# Substitutions in a nanobody designed against an HNH endonuclease domain protein

The target was an AI2M/AI1M-like HNH endonuclease domain-containing protein from Bacillota.

Target sequence: MIHKQKFYLKKPTLGLRLKNNKCEWCGKETNNLKVYQVKKLKDLIDEYAWHVFMKSINRKTLVVCNECFEKINNSNEE

Starting nanobody, numbered sequentially rather than by an antibody scheme: QVQLQESGGGLVQAGGSLRLSCAASGSISSFYYMGWYRQAPGKQREFVAISIGFLNPYAGSVKGRFTISRDNAKNTVYLQMNSLEPEDTAVYYCNVAYGGRDYWGQGTQVTVSA

Predicted structure:
Amino acid sequence: MIHKQKFYLKKPTLGLRLKNNKCEWCGKETNNLKVYQVKKLKDLIDEYAWHVFMKSINRKTLVVCNECFEKINNSNEE
Amino acid sequence: QVQLQESGGGLVQAGGSLRLSCAASGSISSFYYMGWYRQAPGKQREFVAISIGFLNPYAGSVKGRFTISRDNAKNTVYLQMNSLEPEDTAVYYCNVAYGGRDYWGQGTQVTVSA
Repeated sequence: MIHKQKFYLKKPTLGLRLKNNKCEWCGKETNNLKVYQVKKLKDLIDEYAWHVFMKSINRKTLVVCNECFEKINNSNEE
Repeated sequence: QVQLQESGGGLVQAGGSLRLSCAASGSISSFYYMGWYRQAPGKQREFVAISIGFLNPYAGSVKGRFTISRDNAKNTVYLQMNSLEPEDTAVYYCNVAYGGRDYWGQGTQVTVSA
């Protein structure tokens, strides 16, 4: 019996993920979230854990708290 | 605030196995992210395996050989390392990302002889 089953639900939109109030990296609950974005998953080097994670979930975006956003950007510049 | 203690390192011959443990000062069920990194002499620290949400991403060089797991009853995260190679020689660090901050253990030496 399927009245409101989500068999055909698409992946959550970026907007829905931003409203989730949770950092997708460290799990911090906050409404102050930023979007880390890459152009192409195939261009990522497998040096950084967040890049391997993004490949594993097949997403070019990661919704993260400000602290994780800064950590990711600072680490990638090195 | 969060304290981590690694153990289980040592000397092992190539092809052997080791299990690393990381005991946490808080309940590990409250940590969304826990992970293992390693650093060999003269190299940059690299990620090895992470437990994040319900997923366990691995570095390509260890995939299929290493397994990360958690034991909530013992407040401990493990890294089971099988089929060890000399290139796995490094200091291994436990890591927690909590509240937007990183916490690290002191490290445990793993040495794999040919």

All the structures and binding outcomes described here were computed, and none was measured.

## Step 1: G53->W/G99->N

In the G53->W/G99->N mutant, predicted binding was enhanced over the starting design. G53 in CDR2 had made no lasting contact, whereas the tryptophan lay against target E24 and F53 and hydrogen-bonded to the E24 backbone. In CDR3, N99 only grazed target C26 and K28, as the glycine had. The contacts pointed to the tryptophan, but neither substitution was tested alone. Both were carried forward as the new parent.

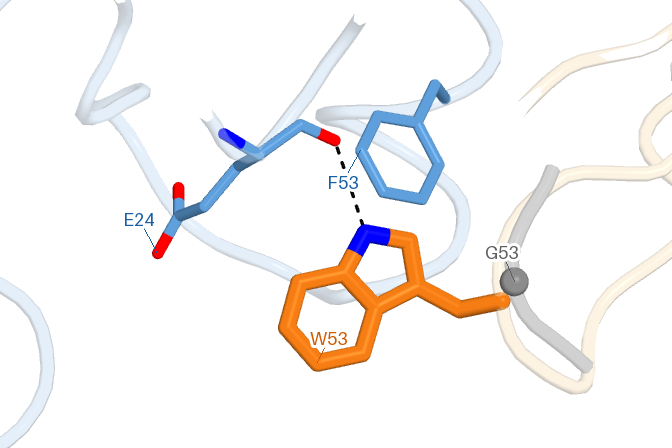
G53->W beside target E24 and F53, with the old side chain in gray, the new one in orange and target residues in blue. In every panel, a dashed line is a polar contact in that particular model; only those that persist from model to model count as bonds in the text.

## Step 2: A97->L/N99->F

The A97->L/N99->F form was predicted to grip the target far less tightly than the parent. A97 had rested on target C26, with N99 at the fringe of C26 and K28. The variant could not be placed reliably, so its contacts were unknown. Two larger CDR3 side chains may have crowded this target loop, though either might have been responsible. The parent was kept.

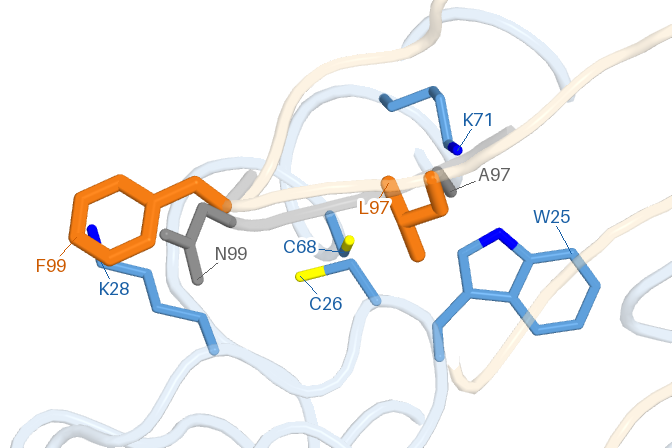
A97->L/N99->F laid onto the parent's pose, near target W25, C26, K28, C68 and K71.

## Step 3: I50->L

I50->L left the modelled hold on the target looser than the parent's. In CDR2, I50 had spanned target W25 and A49, and leucine kept only W25. Binder W53 also lost its hydrogen bond to target E24, and binder P57 came away from target F53. A new backbone hydrogen bond between binder N99 and target C26 apparently did not compensate, and isoleucine stayed.

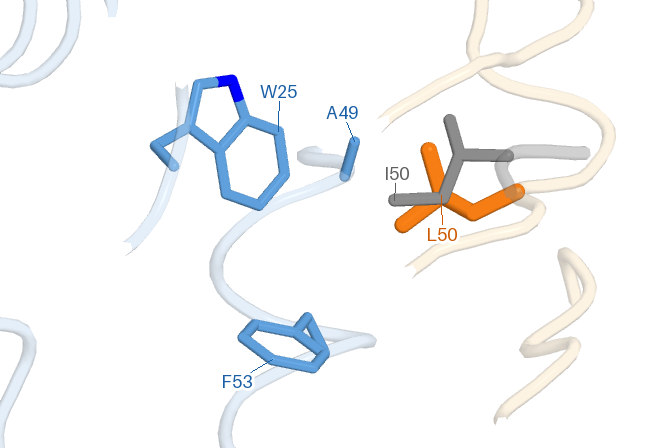
I50->L with target W25, A49 and F53.

## Step 4: Y33->R

With Y33->R swapped in, the nanobody ended up a stronger predicted binder. The CDR1 tyrosine had leaned on target W25; arginine kept that contact and added a hydrogen bond to the W25 backbone. Its long aliphatic stem can lie along an aromatic ring while its tip donates to a carbonyl, which plausibly explained the gain. R33 became part of the parent.

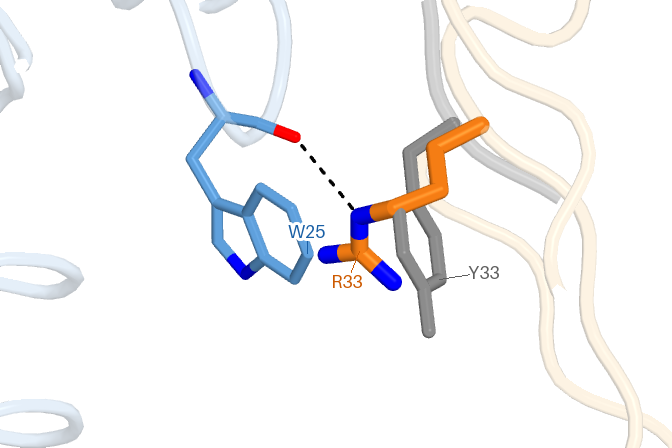
Y33->R beside target W25.

## Step 5: I50->L/D102->E

Set against the parent, the I50->L/D102->E variant was judged equivalent in computed binding. This time L50 reached both target W25 and A49, and E102 in CDR3 preserved the aspartate's salt bridge to target K71. Binder Y37 and P57 picked up target A49 and S56 respectively, and the backbone of binder G60 hydrogen-bonded to target D46. The longer acid may have allowed an adjustment that offset the leucine's earlier cost. Neither substitution was kept.

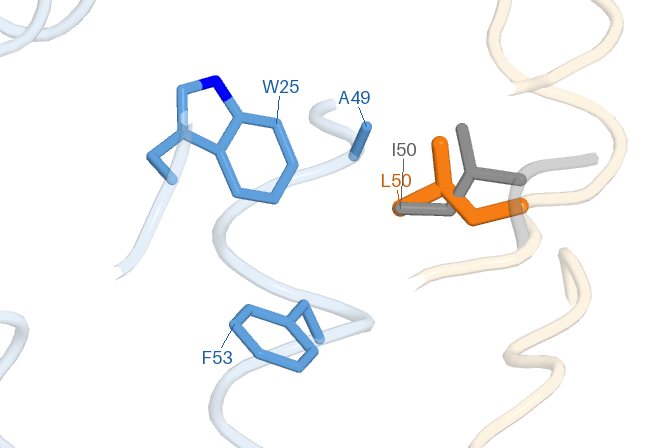
The I50->L site of the double mutant, with target W25, A49 and F53.

## Step 6: G100->P

For G100->P, the predicted result was a large loss of binding relative to the parent. G100 in CDR3 had only brushed target C26 and K28. Proline met target E67, but the nanobody shifted and the salt bridge from binder D102 to target K71 disappeared. Proline adds bulk and restricts the backbone, and either could have disturbed a close approach that glycine allowed. Glycine was retained.

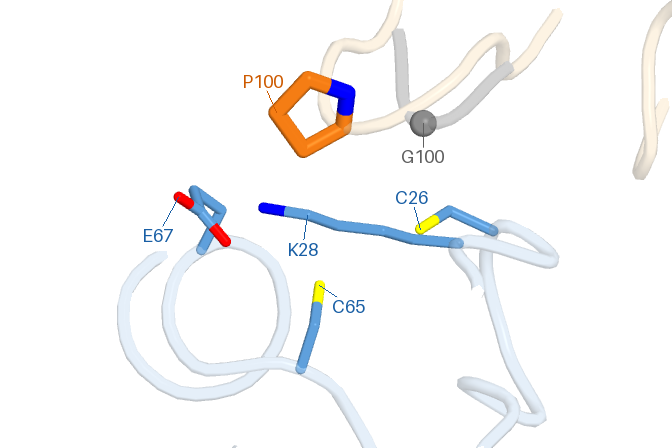
G100->P with target C26, K28, C65 and E67.

## Step 7: Y32->P/R33->I

The Y32->P/R33->I mutant showed diminished binding in the prediction. Y32 had covered target K22 and the stretch from E24 to G27, hydrogen-bonding to the E24 backbone, while proline made no persistent contact. I33 still touched target W25 but could not supply arginine's hydrogen bond. CDR1 thus gave up both surface and polar contacts, with each substitution's share of the loss unresolved. The pair was discarded.

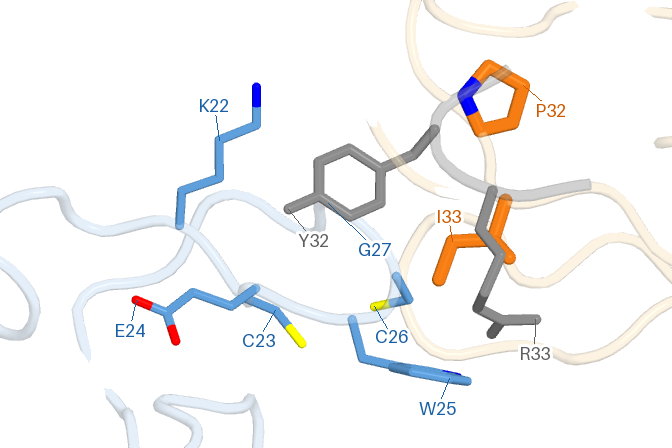
Y32->P/R33->I along the target loop from K22 to G27.

## Step 8: Y58->W

The Y58->W form was expected to grip the target much less tightly. Y58 in CDR2 had only skimmed target V52, and tryptophan found no stable partner. Nevertheless the binder moved, separating its I50 from target A49 and its W53 from target E24 and F53. The damage seemed indirect, and the local contacts did not explain the movement. The parent kept Y58.

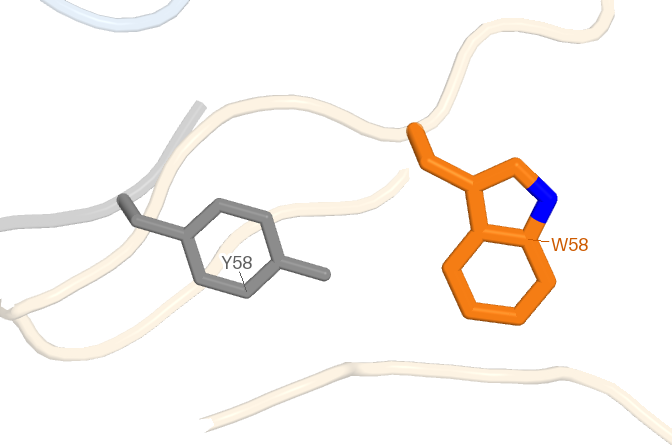
Y58->W with the parent laid onto the variant's pose and no target residue near enough to draw.

## Step 9: R33->W

R33->W made the predicted hold far looser than the parent's. Arginine had both lain against target W25 and bonded to its backbone; with tryptophan, no dependable binding arrangement emerged. A broad, rigid indole probably could not fit the space or reach the carbonyl as the flexible arginine had. R33 remained.

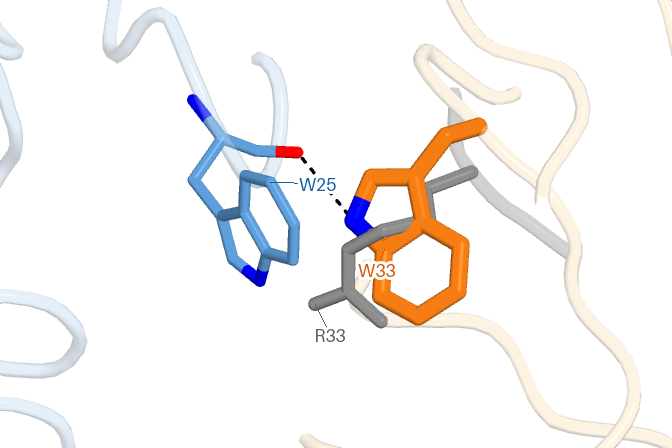
R33->W next to target W25.

## Step 10: Y32->F

With Y32->F in place, the nanobody was predicted to bind much like the parent. Phenylalanine still covered target E24 through G27, but lacked the tyrosine's contact with K22 and its hydrogen bond to the E24 backbone. Binder W53 also lost touch with target I57. The ring therefore appeared to matter more than the hydroxyl. With nothing gained, tyrosine stayed.

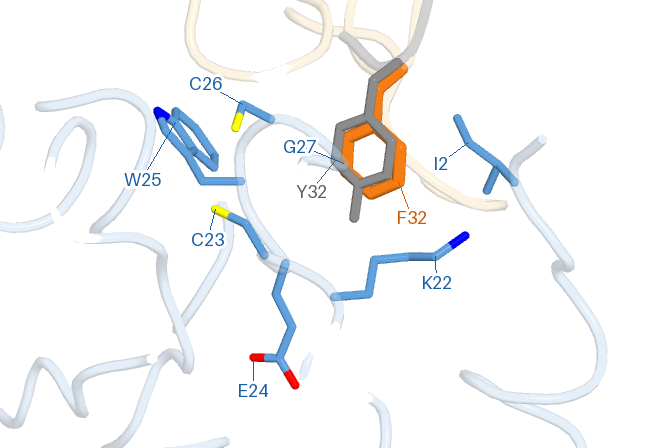
Y32->F with target I2 and the loop from K22 to G27.

## Step 11: L55->F/A59->R

The L55->F/A59->R variant came out level with the parent in modelled binding. In CDR2, L55 had contacted target F53, and phenylalanine extended along that helix to S56 and I57. Binder A59 had been marginally in reach of target D46, and arginine merely grazed D46 and E47 without forming a salt bridge. Neither the wider contact nor the complementary charge produced a net benefit in this pairing, and the parent was unchanged.

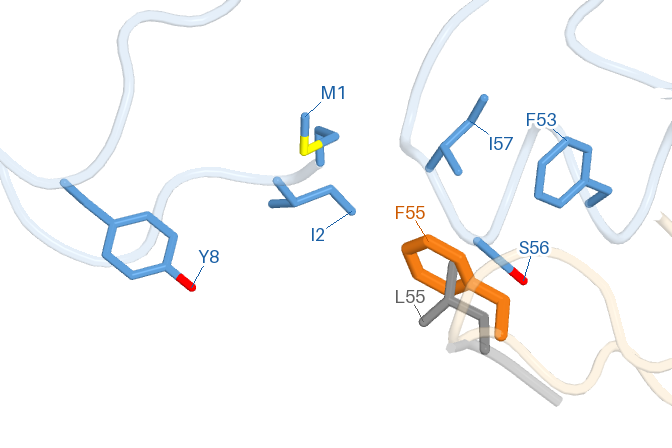
L55->F with nearby target residues, including F53, S56 and I57.

## Step 12: Y32->F/R33->W

For Y32->F/R33->W, the computed result was a large loss against the parent. No trustworthy placement was found to replace the one in which Y32 and R33 held the target loop around W25. Since Y32->F alone had been tolerated and R33->W alone had been very costly, the tryptophan was the likely cause. Neither went forward.

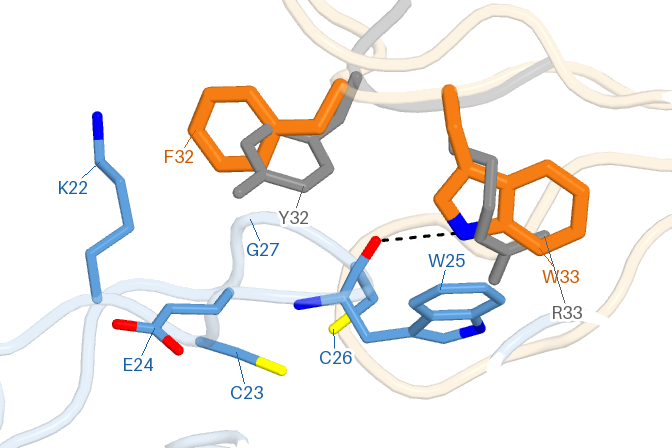
Y32->F/R33->W beside target residues K22 through G27.

## Step 13: I50->D/I52->V

In the I50->D/I52->V mutant, predicted binding was greatly diminished. Both CDR2 isoleucines had pressed on target W25, with binder I50 also reaching target A49 and binder I52 reaching target F53. The variant's position was too uncertain to read contacts from. Burying a carboxylate on this hydrophobic patch would probably be expensive, and valine would fill less space, but the two effects were not separated. Both isoleucines were kept.

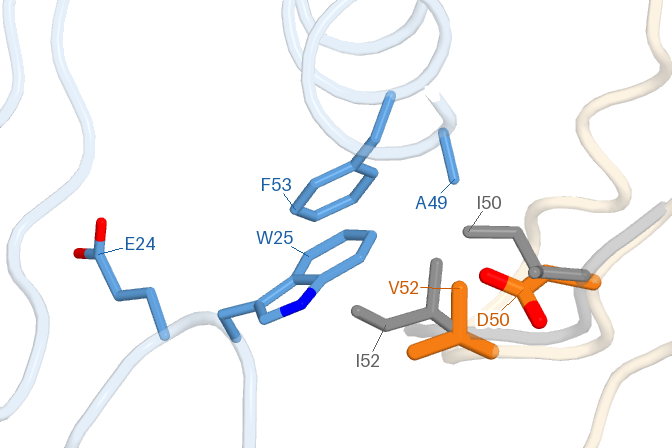
I50->D/I52->V laid onto the parent's pose, with target E24, W25, A49 and F53.

## Step 14: A59->F/G100->I

The A59->F/G100->I form gripped the target far less tightly in the model. Binder F59 lost even the alanine's glancing contact with target D46. I100 settled against target C26, K28 and E67, where glycine had made little contact, and the nanobody changed position. The resemblance to G100->P suggested that bulk at position 100 displaced the binder, although F59 could have contributed. The parent stood.

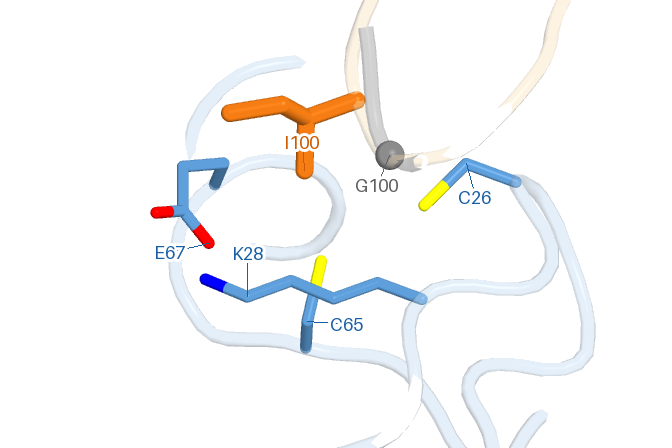
G100->I among target C26, K28, C65 and E67.

## Step 15: G100->L

G100->L left the predicted hold looser than the parent's. Leucine made fuller contact with target C26 and K28 than glycine had, and reached E67 too. The loss was milder than with proline, but every variant that replaced G100 had fared poorly despite adding local contact. Glycine's small size or backbone freedom seemed to be worth more here, and it was retained.

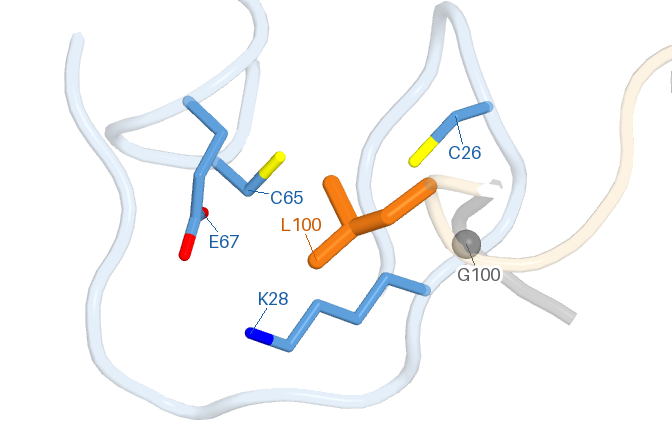
G100->L with target C26, K28, C65 and E67.

## Step 16: F54->G/D102->H

Swapping in F54->G/D102->H gave a stronger predicted binder. Position 54 in CDR2 made no sustained target contact before or after. H102 gave up the aspartate's salt bridge and only brushed target C26, C68 and K71. The new interactions lay elsewhere: binder Y32 hydrogen-bonded to the backbone of target C23, and binder G60 formed a main-chain hydrogen bond with target D46. The nanobody may have seated more snugly, though neither substitution could be credited alone. Both entered the parent.

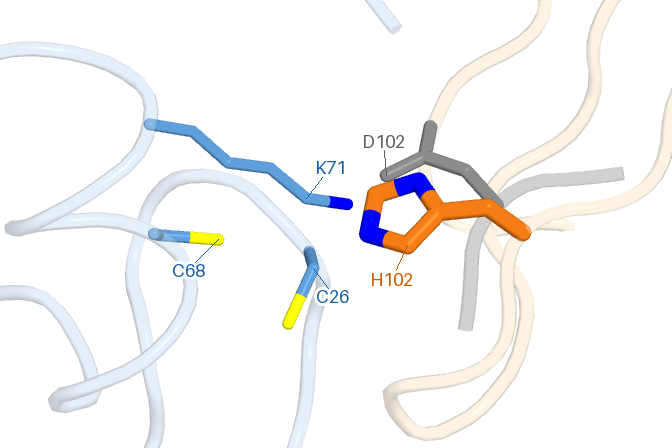
D102->H near target C26, C68 and K71.

## Step 17: A97->V

Compared with the new parent, A97->V was judged equivalent in predicted binding. Valine sat on target C26 as alanine had, while binder I50 lost target A49 and binder W53 lost target R59. There seemed to be room for a slightly larger side chain at this CDR3 position, but no net reward for it. Alanine stayed.

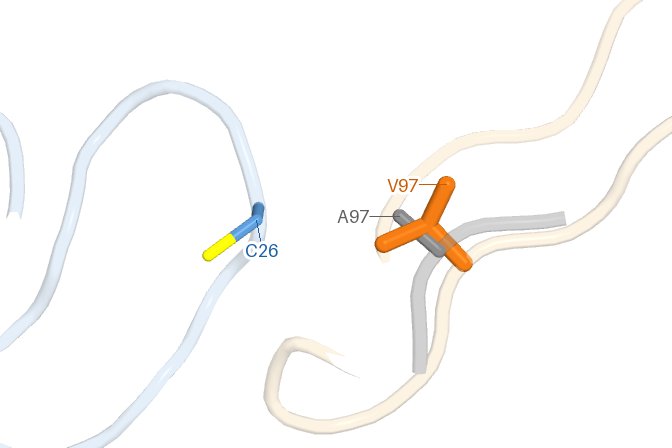
A97->V against target C26.

## Step 18: R33->Y/L55->V

For R33->Y/L55->V, the prediction was a large loss of binding relative to the parent. Y33 touched target W25 without arginine's backbone hydrogen bond. V55 rested on target F53 and I57, which leucine only skimmed in this parent. Binder W53 regained a hydrogen bond to target E24 but lost target I57, binder Y32 lost its bond to target C23, and binder Y37 left target E77. Undoing step 4 probably accounted for some of the loss, though valine was never tested alone. Neither was adopted.

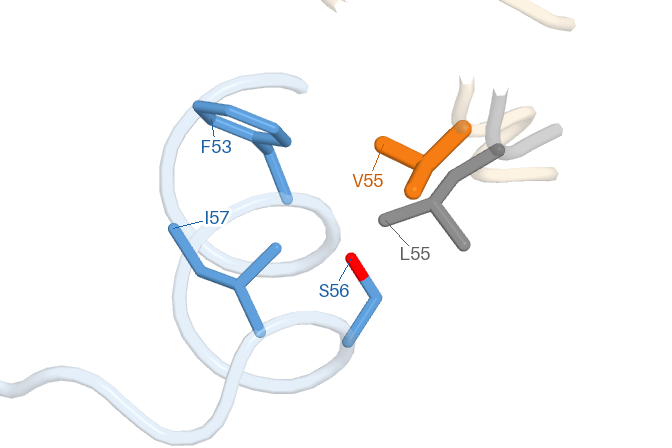
L55->V beside target F53, S56 and I57.

## The final design

The best design came from step 16 and carried Y33->R/G53->W/F54->G/G99->N/D102->H. It was predicted to bind far better than the starting nanobody, and its interface was modelled with confidence.

Final sequence: QVQLQESGGGLVQAGGSLRLSCAASGSISSFYRMGWYRQAPGKQREFVAISIWGLNPYAGSVKGRFTISRDNAKNTVYLQMNSLEPEDTAVYYCNVAYNGRHYWGQGTQVTVSA

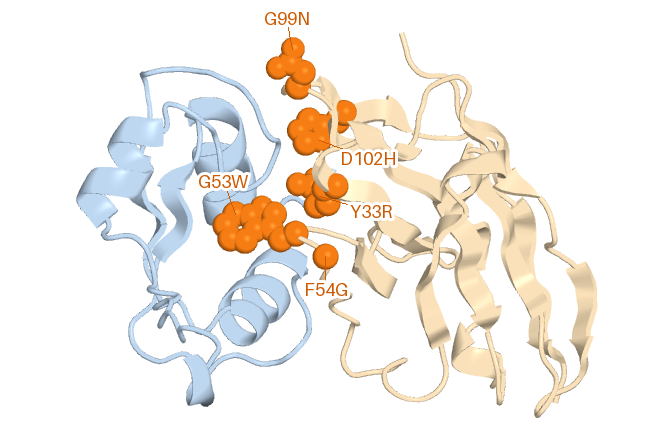
The whole final complex, with the target in pale blue, the binder in pale orange and side chains that differ from the start as orange spheres.

## What this target wants from a binder

The predictions favored a binder that covered the target loop from K22 to G27 and hydrogen-bonded to its backbone. In CDR1, that meant an aromatic ring at position 32, with tyrosine and phenylalanine about equal, and arginine at 33 to engage target W25. In CDR3, it meant a small side chain at 97, alanine or valine, and glycine at 100, whose backbone bonded to that of target C26 in the final model.

On the adjoining hydrophobic surface of target W25, A49 and F53, the favored designs had isoleucines at binder positions 50 and 52. They also carried tryptophan at 53, which ended up against target E24, F53, I57 and R59, and proline at 57 against target V52 and F53. The framework extended the interface, although these positions were never varied: binder F47 met target Y48, A49 and V52, binder G60 bonded to target D46, and binder Y37 and W104 met target E77 and E78. The salt bridge to target K71 was dispensable, at least alongside F54->G.

The predictions disfavored tryptophan at binder positions 33 and 58, every tested replacement of G100, and I50->L on its own. Paired substitutions also argued, less conclusively, against proline at 32, an acid at 50 and large hydrophobic residues at 97 and 99. Added contact alone was a poor guide to predicted binding, whereas each improvement came with a new hydrogen bond to the backbone of the target loop around W25.